Student: Which surface of the target, a CesT (Tir chaperone) family protein from Comamonadaceae, does this nanobody cover? Here are the two chains I'm starting from.
Target sequence: MASLNHAGFAGYALRARLDPGAPRADGSVALVFDGNMHVLLHPAGRGDIVLEAQVRALPIASLLADDAIMDALAVAGQRPPLDADYLVLSPDEDRLMLQLRVGAAASADEFEVALGRFLDSLTSWRAHFRVL
Starting nanobody: QVQLVETGGGLVQPGGSLRLSCTASGFTLGDSANTWYRQAPGKQRELVAVIFSGSGKTNYTDSVRGRFTISRDNTKNMVYLQMNSLKPEDTAVYYCNVLFSSSWGQGTQVTVSS

Modelled complex:
């Protein structure tokens, strides 16, 4: 029975007419935007939410995976900081993921702005790697 | 967010060496890939080196390959950049980071000047 305990998300979901369905066993919720942007919402400490989505799968060959990571690191270092979103490796290190932490105190409006920027960043990263 | 502190910069002559150090609070550096970047005045920040978690494999941008060595000491939660055969072109503020973090420290200035 774990669920996201985030008033901003709840307010946004009601306003946007989202039916996120039942939480997963770990309390996370999966949403799909624009038919192909699959976003996980993870409950985080102190009532925060972490948004997460896949940017791309990494090549199986170690040298090609390293090259993809080096390219992403070079691009990330040249950009001004985005609104707290960032790339991470998946736990098994076979995918590049985008994450954004949204504070527990965020309003529905603030959550909507953060989500929109997150989806824009996701689209931009996927276009960079040509995986749209 | 991760807080990062870079130290070890300074003024050196061409051909000299420096060792930069990076510490982090609130994060174990060895759990993720660690990086060094640099930024010269009027230029974009550029990747210098990476050391990958687990394997400890390293990679470098071409301009420093063979001269710089990134390393990690997990017992001290520290990452280092050993810079040898320094050139005036290496003059920059150097930043360490963890994989893809958008948070940056103040950096450490390296100046290579005759």
């Amino acid at each position: 029975m774990a669920s996201l305990n985030h008033a901003g998300f709840a307010g946004y979901a009601l306003r946007a007419r989202l039916d996120p369905g039942a939480p997963r066993a770990d309390g996370s919720v999966a949403l799909v935007f624009d038919g192909n942007m699959h976003v996980l919402l993870h409950p985080a400490g102190r009532g925060d939410i972490v948004l997460e989505a896949q940017v791309r799968a990494l090549p199986i060959a170690s040298l090609l995976a390293d090259d993809a990571i080096m390219d992403a690191l070079a691009v990330a270092g040249q950009r001004p900081p985005l609104d707290a979103d960032y790339l991470v490796l998946s736990p098994d290190e076979d995918r590049l993921m985008l994450q954004l932490r949204v504070g527990a105190a965020a309003s529905a409006d603030e959550f909507e702005v953060a989500l929109g920027r997150f989806l824009d960043s996701l689209t931009s990263w996927r276009a960079h790697f040509r995986v749209l | 967010q991760v807080q990062l502190v870079e130290t070890g910069g300074g003024l050196v002559q061409p051909g000299g060496s420096l060792r930069l150090s990076c510490t982090a609070s609130g994060f174990t550096l060895g759990d993720s890939a660690n990086t060094w970047y640099r930024q010269a005045p009027g230029k974009q920040r550029e990747l210098v080196a990476v050391i990958f978690s687990g394997s400890g494999k390293t990679n470098y941008t071409d301009s420093v390959r063979g001269r710089f060595t990134i390393s990690r000491d997990n017992t001290k939660n520290m990452v280092y950049l050993q810079m040898n055969s320094l050139k005036p072109e290496d003059t920059a503020v150097y930043y360490c980071n963890v994989l893809f973090s958008s948070s940056w420290g103040q950096g450490t200035q390296v100046t290579v000047s005759s």

Tutor: It covers a mostly greasy patch with a polar rim. On the target, I69, M70, L73 and A74 line a helix, and L87, L89 and L96 sit on neighboring strands. S62 and D66 lie toward one end of the helix, Q78 toward the other. In the binder, framework residues Y37 and L47 and CDR2 residue V50 gather around the target's L73, while CDR3 residues L99 and F100 reach the strands. Residues are numbered sequentially along each chain, not by an antibody scheme. Structures and outcomes alike are computed, not measured: each effect comes from comparing how a structure prediction model scores the interfaces. Whether any of these designs really binds is unknown. The best design so far is always called the parent sequence, and each trial starts from it.

Student: Trial 1 is K57->L. K57, in the binder's CDR2, hydrogen-bonds to the target's S62 and forms a salt bridge with its D66. What is the expected affinity change for this variant?

Tutor: A decrease, so K57 stays in the parent sequence. The model doesn't settle on a pose it trusts for L57, so there are no new contacts to read. A likely reason is charge: leucine cannot pair with the acidic D66 as lysine does.

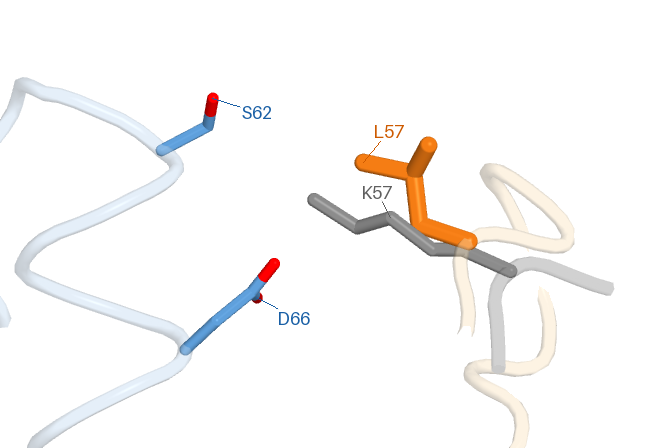
K57->L in the binder, old side chain gray and new one orange, with the target's S62 and D66 in blue. Only one of the repeated predictions is pictured each time, with dashes for its possible hydrogen bonds; the text goes by what most predictions agree on, which may be fewer bonds.

Student: Trial 2 joins N59->M/F100->Y. CDR2's N59 packs against the target's M70, and CDR3's F100 packs against A72, L73, L87 and L96. How would the pair change the interaction with the target?

Tutor: It likely wouldn't change it, by the model's estimate, and neither substitution is carried forward. M59 reaches D66 and I69 as well as M70. Y100 gives up the greasy contacts of F100 and instead touches A76, hydrogen-bonding to its backbone, as the whole pose shifts. The gains and losses may roughly cancel, but the pair doesn't show what each substitution does alone.

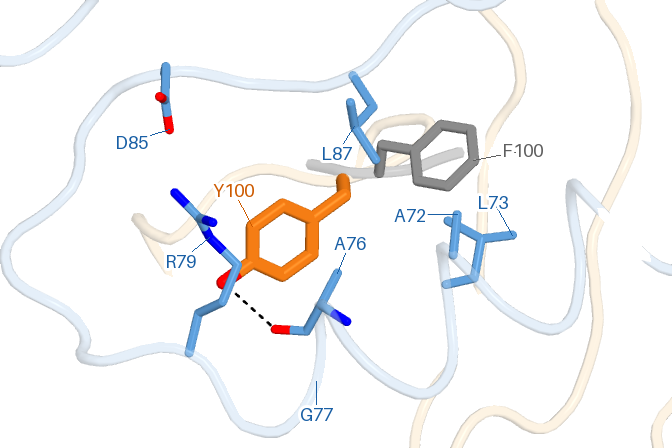
F100->Y in the binder, with the target's A72, L73, A76, G77, R79, D85 and L87.

Student: Trial 3 returns to position 57 with K57->R. The lysine there still has its hydrogen bond to S62 and its salt bridge with D66. Could the change cost the binder some of its grip on the target?

Tutor: No, the grip is predicted to tighten, and R57 enters the parent sequence. R57 keeps the salt bridge with D66, and packing against the target's L63 replaces the hydrogen bond to S62. Arginine probably suits this spot because it holds the positive charge on a larger side chain that can also pack.

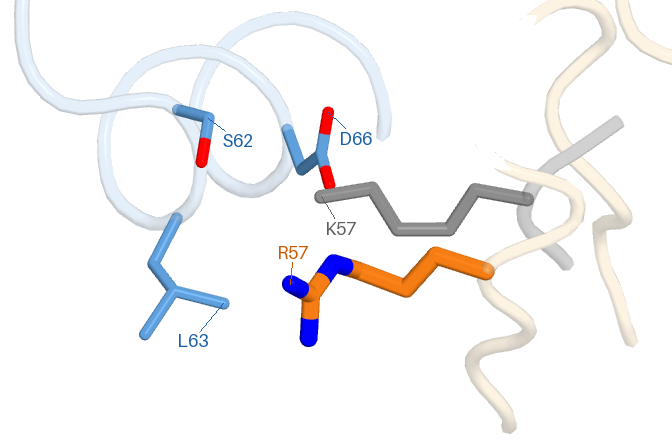
K57->R in the binder, with the target's S62, L63 and D66.

Student: Trial 4 is R57->K/N59->R/F100->L. R57 packs on L63 and pairs with D66, N59 packs on M70, and F100 sits against A72, L73, L87 and L96. What is the expected affinity change for the triple variant?

Tutor: A decrease, so the parent sequence stands. K57 now hydrogen-bonds to S62, while R59 takes over the salt bridge with D66 and also packs on M70. L100 makes only slight contact with A76, D83, Y86 and L87, and the pose shifts. The smaller leucine probably fills less of the greasy surface than phenylalanine did, though three substitutions together leave the blame unassigned.

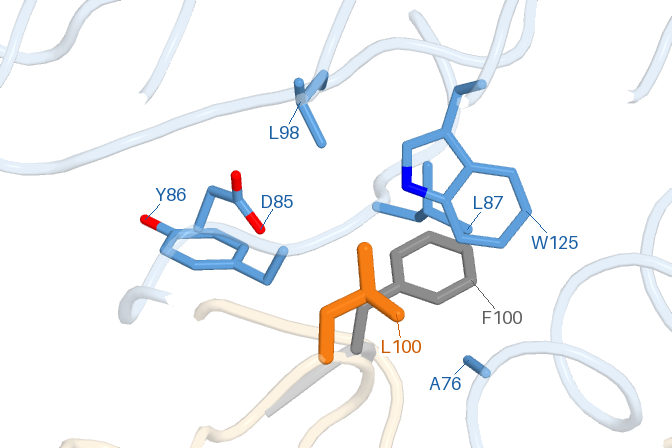
F100->L, with the old binder laid onto the new pose, and the target's A76, D85, Y86, L87, L98 and W125.

Student: Trial 5 is T35->L. T35, in CDR1, packs on the target's L73. How would leucine change the interaction with the target?

Tutor: It would weaken it, according to the prediction, and T35 is kept. Again the model gives no pose worth trusting, so the contacts can't explain the result. Leucine is greasy, as L73 is, but it is also bulkier than threonine, and the extra size may not be accommodated here.

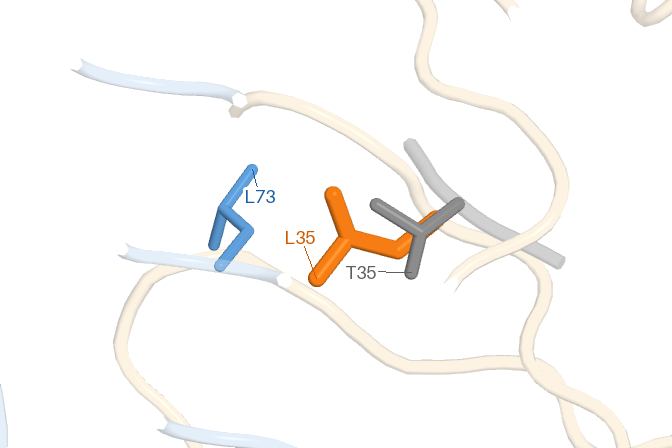
T35->L in the binder, with the target's L73.

Student: Trial 6 is N59->H, on its own this time. N59 packs on the target's M70. Could histidine cost the binder some of its grip?

Tutor: Yes, the grip is predicted to loosen, and N59 remains. H59 still packs on M70, so the listed contacts don't explain the drop.

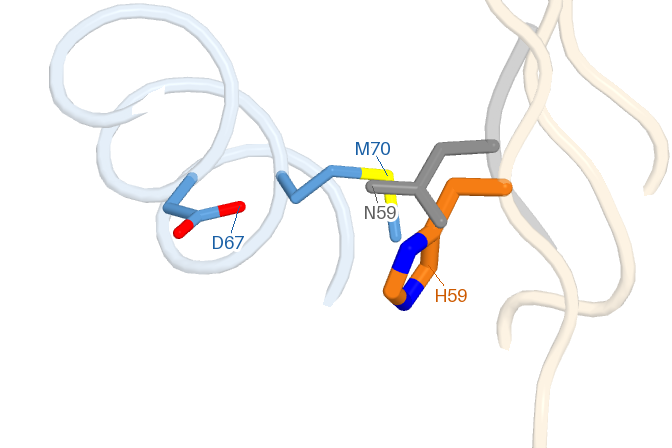
N59->H in the binder, with the target's D67 and M70.

Student: Trial 7 is A33->M/F52->M/L99->G. A33, in CDR1, has no steady contact with the target. CDR2's F52 packs on D66 and I69, and CDR3's L99 packs on L89. What is the expected affinity change for this variant?

Tutor: An increase, and all three substitutions join the parent sequence. M33 now packs on the target's I69, L73 and L89. M52 lightly touches I69, L89 and E93, G99 grazes L73, and the unchanged F100 adds V88 to its contacts. The long, greasy side chain of M33 is a plausible contributor on such a nonpolar patch, but the trial doesn't separate it from the other two.

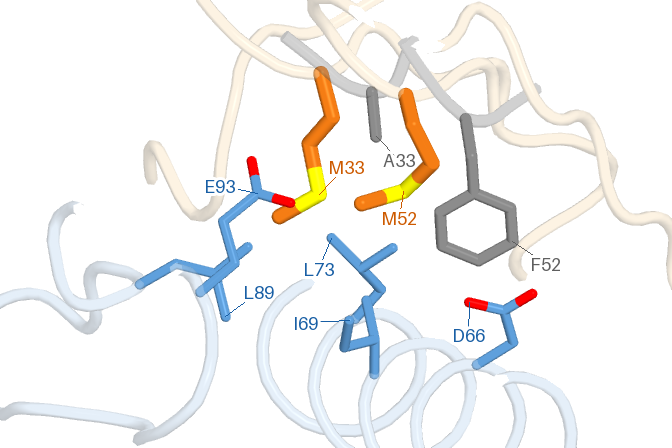
A33->M and F52->M in the binder, with the target's D66, I69, L73, L89 and E93.

Student: Trial 8 is F100->G. F100 now packs on a broad set of target residues: A72, L73, A76, L87, V88 and L96. How would removing that side chain change the interaction?

Tutor: It would strengthen it, the model predicts, and G100 enters the parent sequence. The greasy packing goes, and the backbone of G100 hydrogen-bonds to the target's R79. Elsewhere in the binder, F27 now packs on Y86, S32 hydrogen-bonds to the backbone of L87, and M33 also reaches L87. Perhaps losing the large ring gives the neighboring residues room to settle closer.

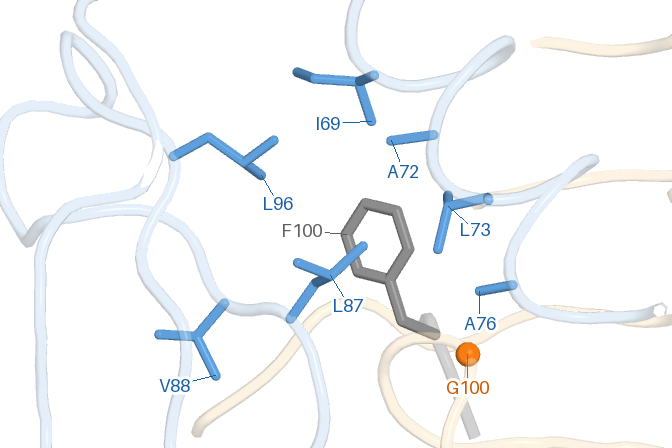
F100->G in the binder, with the target's I69, A72, L73, A76, L87, V88 and L96.

Student: Trial 9 is S32->T/M33->A, both in CDR1. S32 hydrogen-bonds to the backbone of L87, and M33 packs on I69, L73, L87, V88 and L89. Could this pair cost the binder some of its grip on the target?

Tutor: Yes, the grip is predicted to loosen, and the parent sequence keeps S32 and M33. T32 preserves the hydrogen bond to L87's backbone, but A33 only brushes L73. The shrunken greasy contact at 33 is the likelier cause, though the pair doesn't prove it.

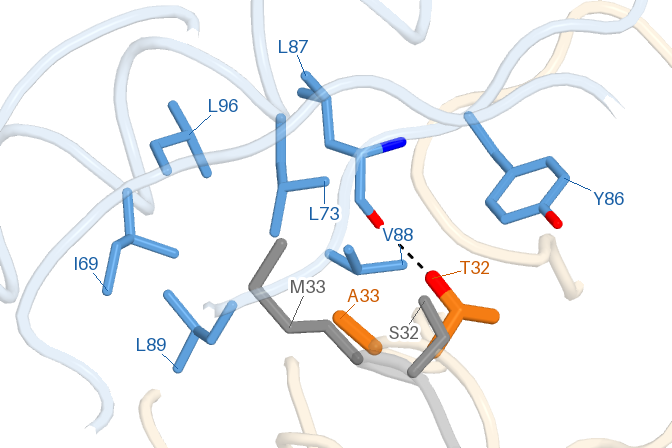
S32->T and M33->A in the binder, with the target's I69, L73, Y86, L87, V88, L89 and L96.

Student: Trial 10 is S53->K/S101->R. CDR2's S53 lightly touches the target's L89 and E93, and CDR3's S101 packs on Y86. What is the expected affinity change for the double variant?

Tutor: A decrease, so neither is carried forward. K53 has only a slight contact with E93. R101 still packs on Y86 and adds a hydrogen bond to the backbone of A84. On paper that looks like a gain, so the contacts don't account for the outcome.

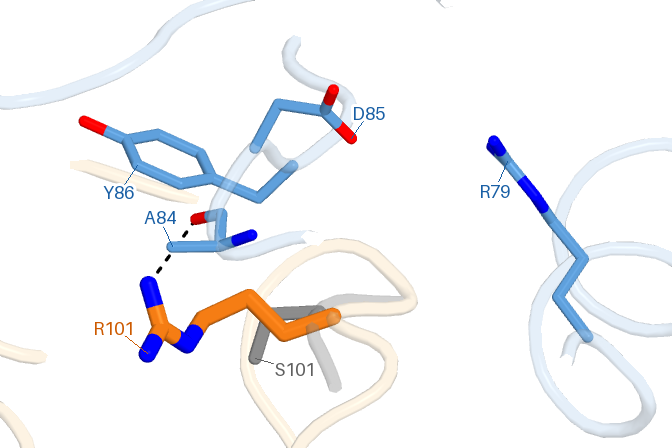
S101->R in the binder, with the target's R79, A84, D85 and Y86.

Student: Trial 11 is S55->T/G99->T/S102->E. S55 hydrogen-bonds to the target's E93 through both backbone and side chain. G99 pairs backbone to backbone with L87. S102 packs on P81 and hydrogen-bonds to the backbone of D83. How would the three together change the interaction with the target?

Tutor: They would weaken it, by prediction, and none is kept. T55 has no steady contact, T99 only grazes L73 and L87, and E102 packs on A84. F27 loses Y86, while S32 and M33 both lose L87. The missing backbone pairing between G99 and L87 may contribute, but the trio doesn't isolate it.

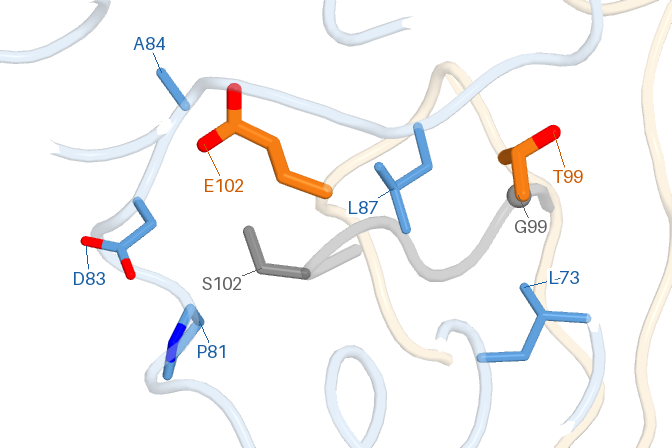
G99->T and S102->E, with the old binder laid onto the new pose, and the target's L73, P81, D83, A84 and L87.

Student: Trial 12 is S102->N alone. S102 packs on P81 and hydrogen-bonds to D83's backbone. Could asparagine cost the binder some of its grip?

Tutor: No, the grip is expected to stay about as before, and S102 is retained. N102 keeps both contacts and packs on D83 too, while S101 loses its packing on Y86. Both side chains are small and polar, which probably explains why so little changes.

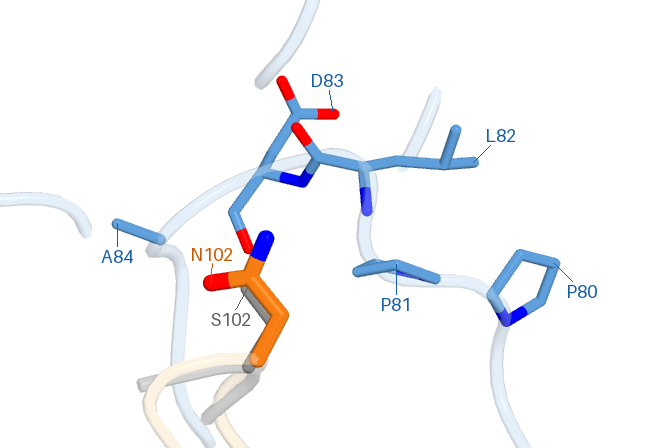
S102->N in the binder, with the target's P80, P81, L82, D83 and A84.

Student: Trial 13 is S55->Y. S55 has those two kinds of hydrogen bond to the target's E93. What is the expected affinity change for the tyrosine variant?

Tutor: None to speak of, and S55 stays. Y55 has no steady contact with the target, and both hydrogen bonds to E93 disappear. M33 also lets go of I69, and S101 of Y86. The contacts alone would suggest a loss, so they don't explain the even result.

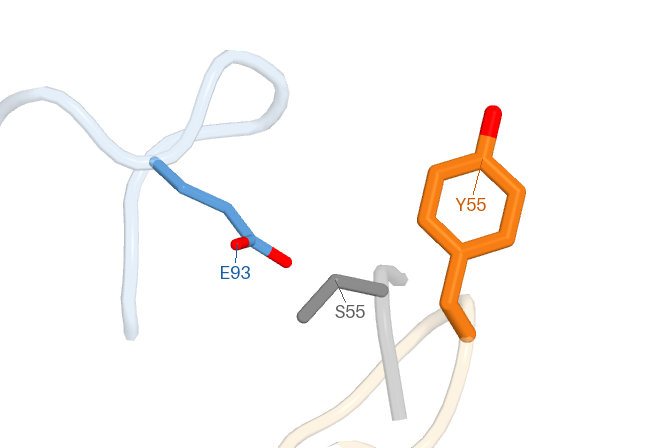
S55->Y in the binder, with the target's E93.

Student: Trial 14 is G54->S/S101->L. CDR2's G54 barely meets the target's E93, and CDR3's S101 packs on Y86. How would the pair change the interaction with the target?

Tutor: It would strengthen it, in the model's view, and both substitutions enter the parent sequence. S54 hydrogen-bonds to the backbone of P91 with its side chain and to E93 with its own backbone, and it packs on E93. L101 still packs on Y86. Serine's polar side chain offers a hydrogen bond that glycine's cannot, which may help, but the credit can't be divided between the two.

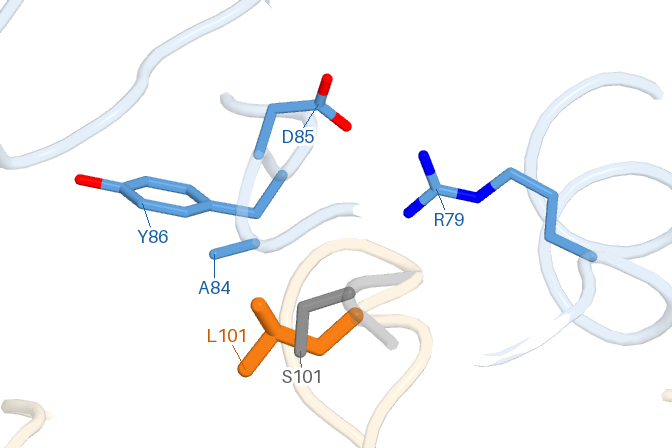
S101->L in the binder, with the target's R79, A84, D85 and Y86.

Student: Trial 15 is G30->S/S32->Y/S102->W. G30 has no steady contact. S32 hydrogen-bonds to L87's backbone, and S102 packs on R79 and hydrogen-bonds to D83's backbone. Could this trio cost the binder some of its grip on the target?

Tutor: No, the grip is predicted to stay much as before, so the parent sequence is unchanged. S30 still has no steady contact. Y32 packs on Y86 and V88, and W102 on A84 and Y86, while F27 loses Y86. The new aromatic packing may offset the lost hydrogen bonds.

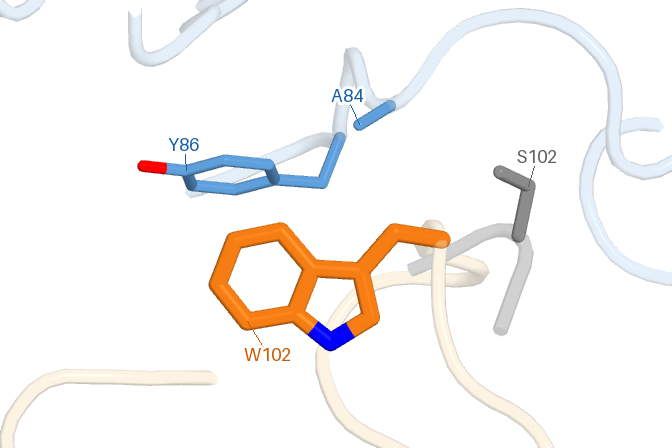
S102->W, with the old binder laid onto the new pose, and the target's A84 and Y86.

Student: Trial 16 is G30->S by itself, at that same CDR1 position with no steady contact. What is the expected affinity change?

Tutor: None to speak of, and G30 stays. S30 doesn't reach the target either, though S32 now packs on V88. With the residue away from the interface, a small polar side chain probably has little to act on.

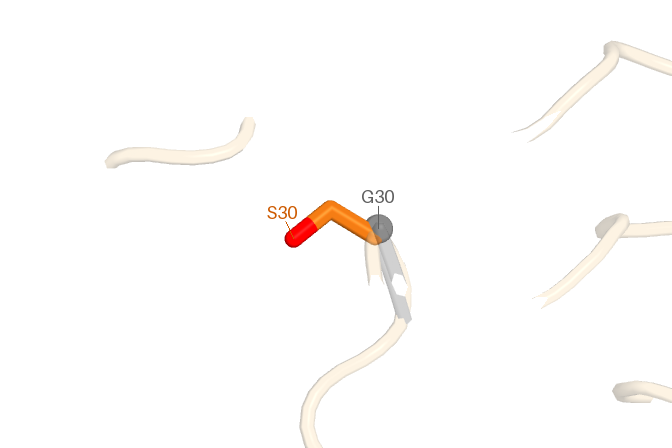
G30->S in the binder, where no target residue is close enough to be drawn.

Student: So which design is the overall best?

Tutor: The one from trial 14. It carries A33->M, F52->M, G54->S, K57->R, L99->G, F100->G and S101->L, and it is predicted to bind far better than the start, with a confidently modelled interface.
Final nanobody: QVQLVETGGGLVQPGGSLRLSCTASGFTLGDSMNTWYRQAPGKQRELVAVIMSSSGRTNYTDSVRGRFTISRDNTKNMVYLQMNSLKPEDTAVYYCNVGGLSSWGQGTQVTVSS

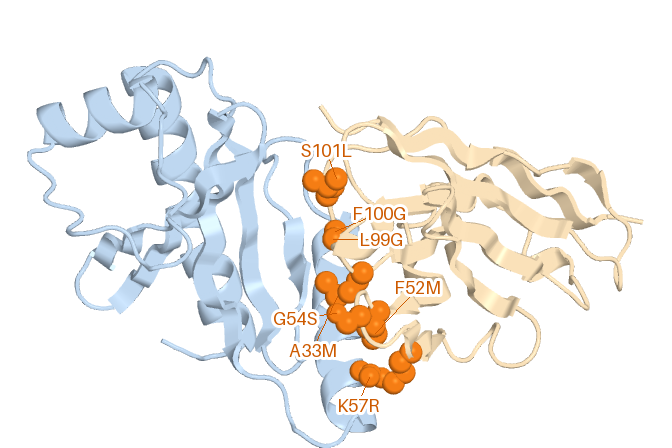
The whole final complex, target pale blue and binder pale orange, with the side chains that differ from the start shown as orange spheres.

Student: What does this target want from a binder, then?

Tutor: The predictions favor a greasy center with well-placed polar contacts around it. At the center, Y37, L47 and V50 of the binder gather on the target's L73 and were never varied, so they are sensible to keep. T35 belongs there too, since leucine alone is predicted to hurt. Position 33 seems to want a long, greasy side chain such as methionine, though it was only tested in company.

Position 57 wants a positive charge facing D66, with arginine favored over lysine and leucine disfavored. Next to it, N59 is best left alone: histidine is predicted to weaken binding, and neither methionine nor arginine helped in combination.

In CDR3, bulk at 100 is not needed, and glycine is the clearest gain there. Glycine at 99 also looks suitable, because its backbone pairs with L87, but it was never tested alone. Leucine at 101 and serine at 54 arrived together, so their shares remain open. Positions 30, 55 and 102 tolerate some change, with little predicted benefit. What to avoid is giving up the charge at 57, adding bulk at 35, or assuming that more contacts always mean tighter binding.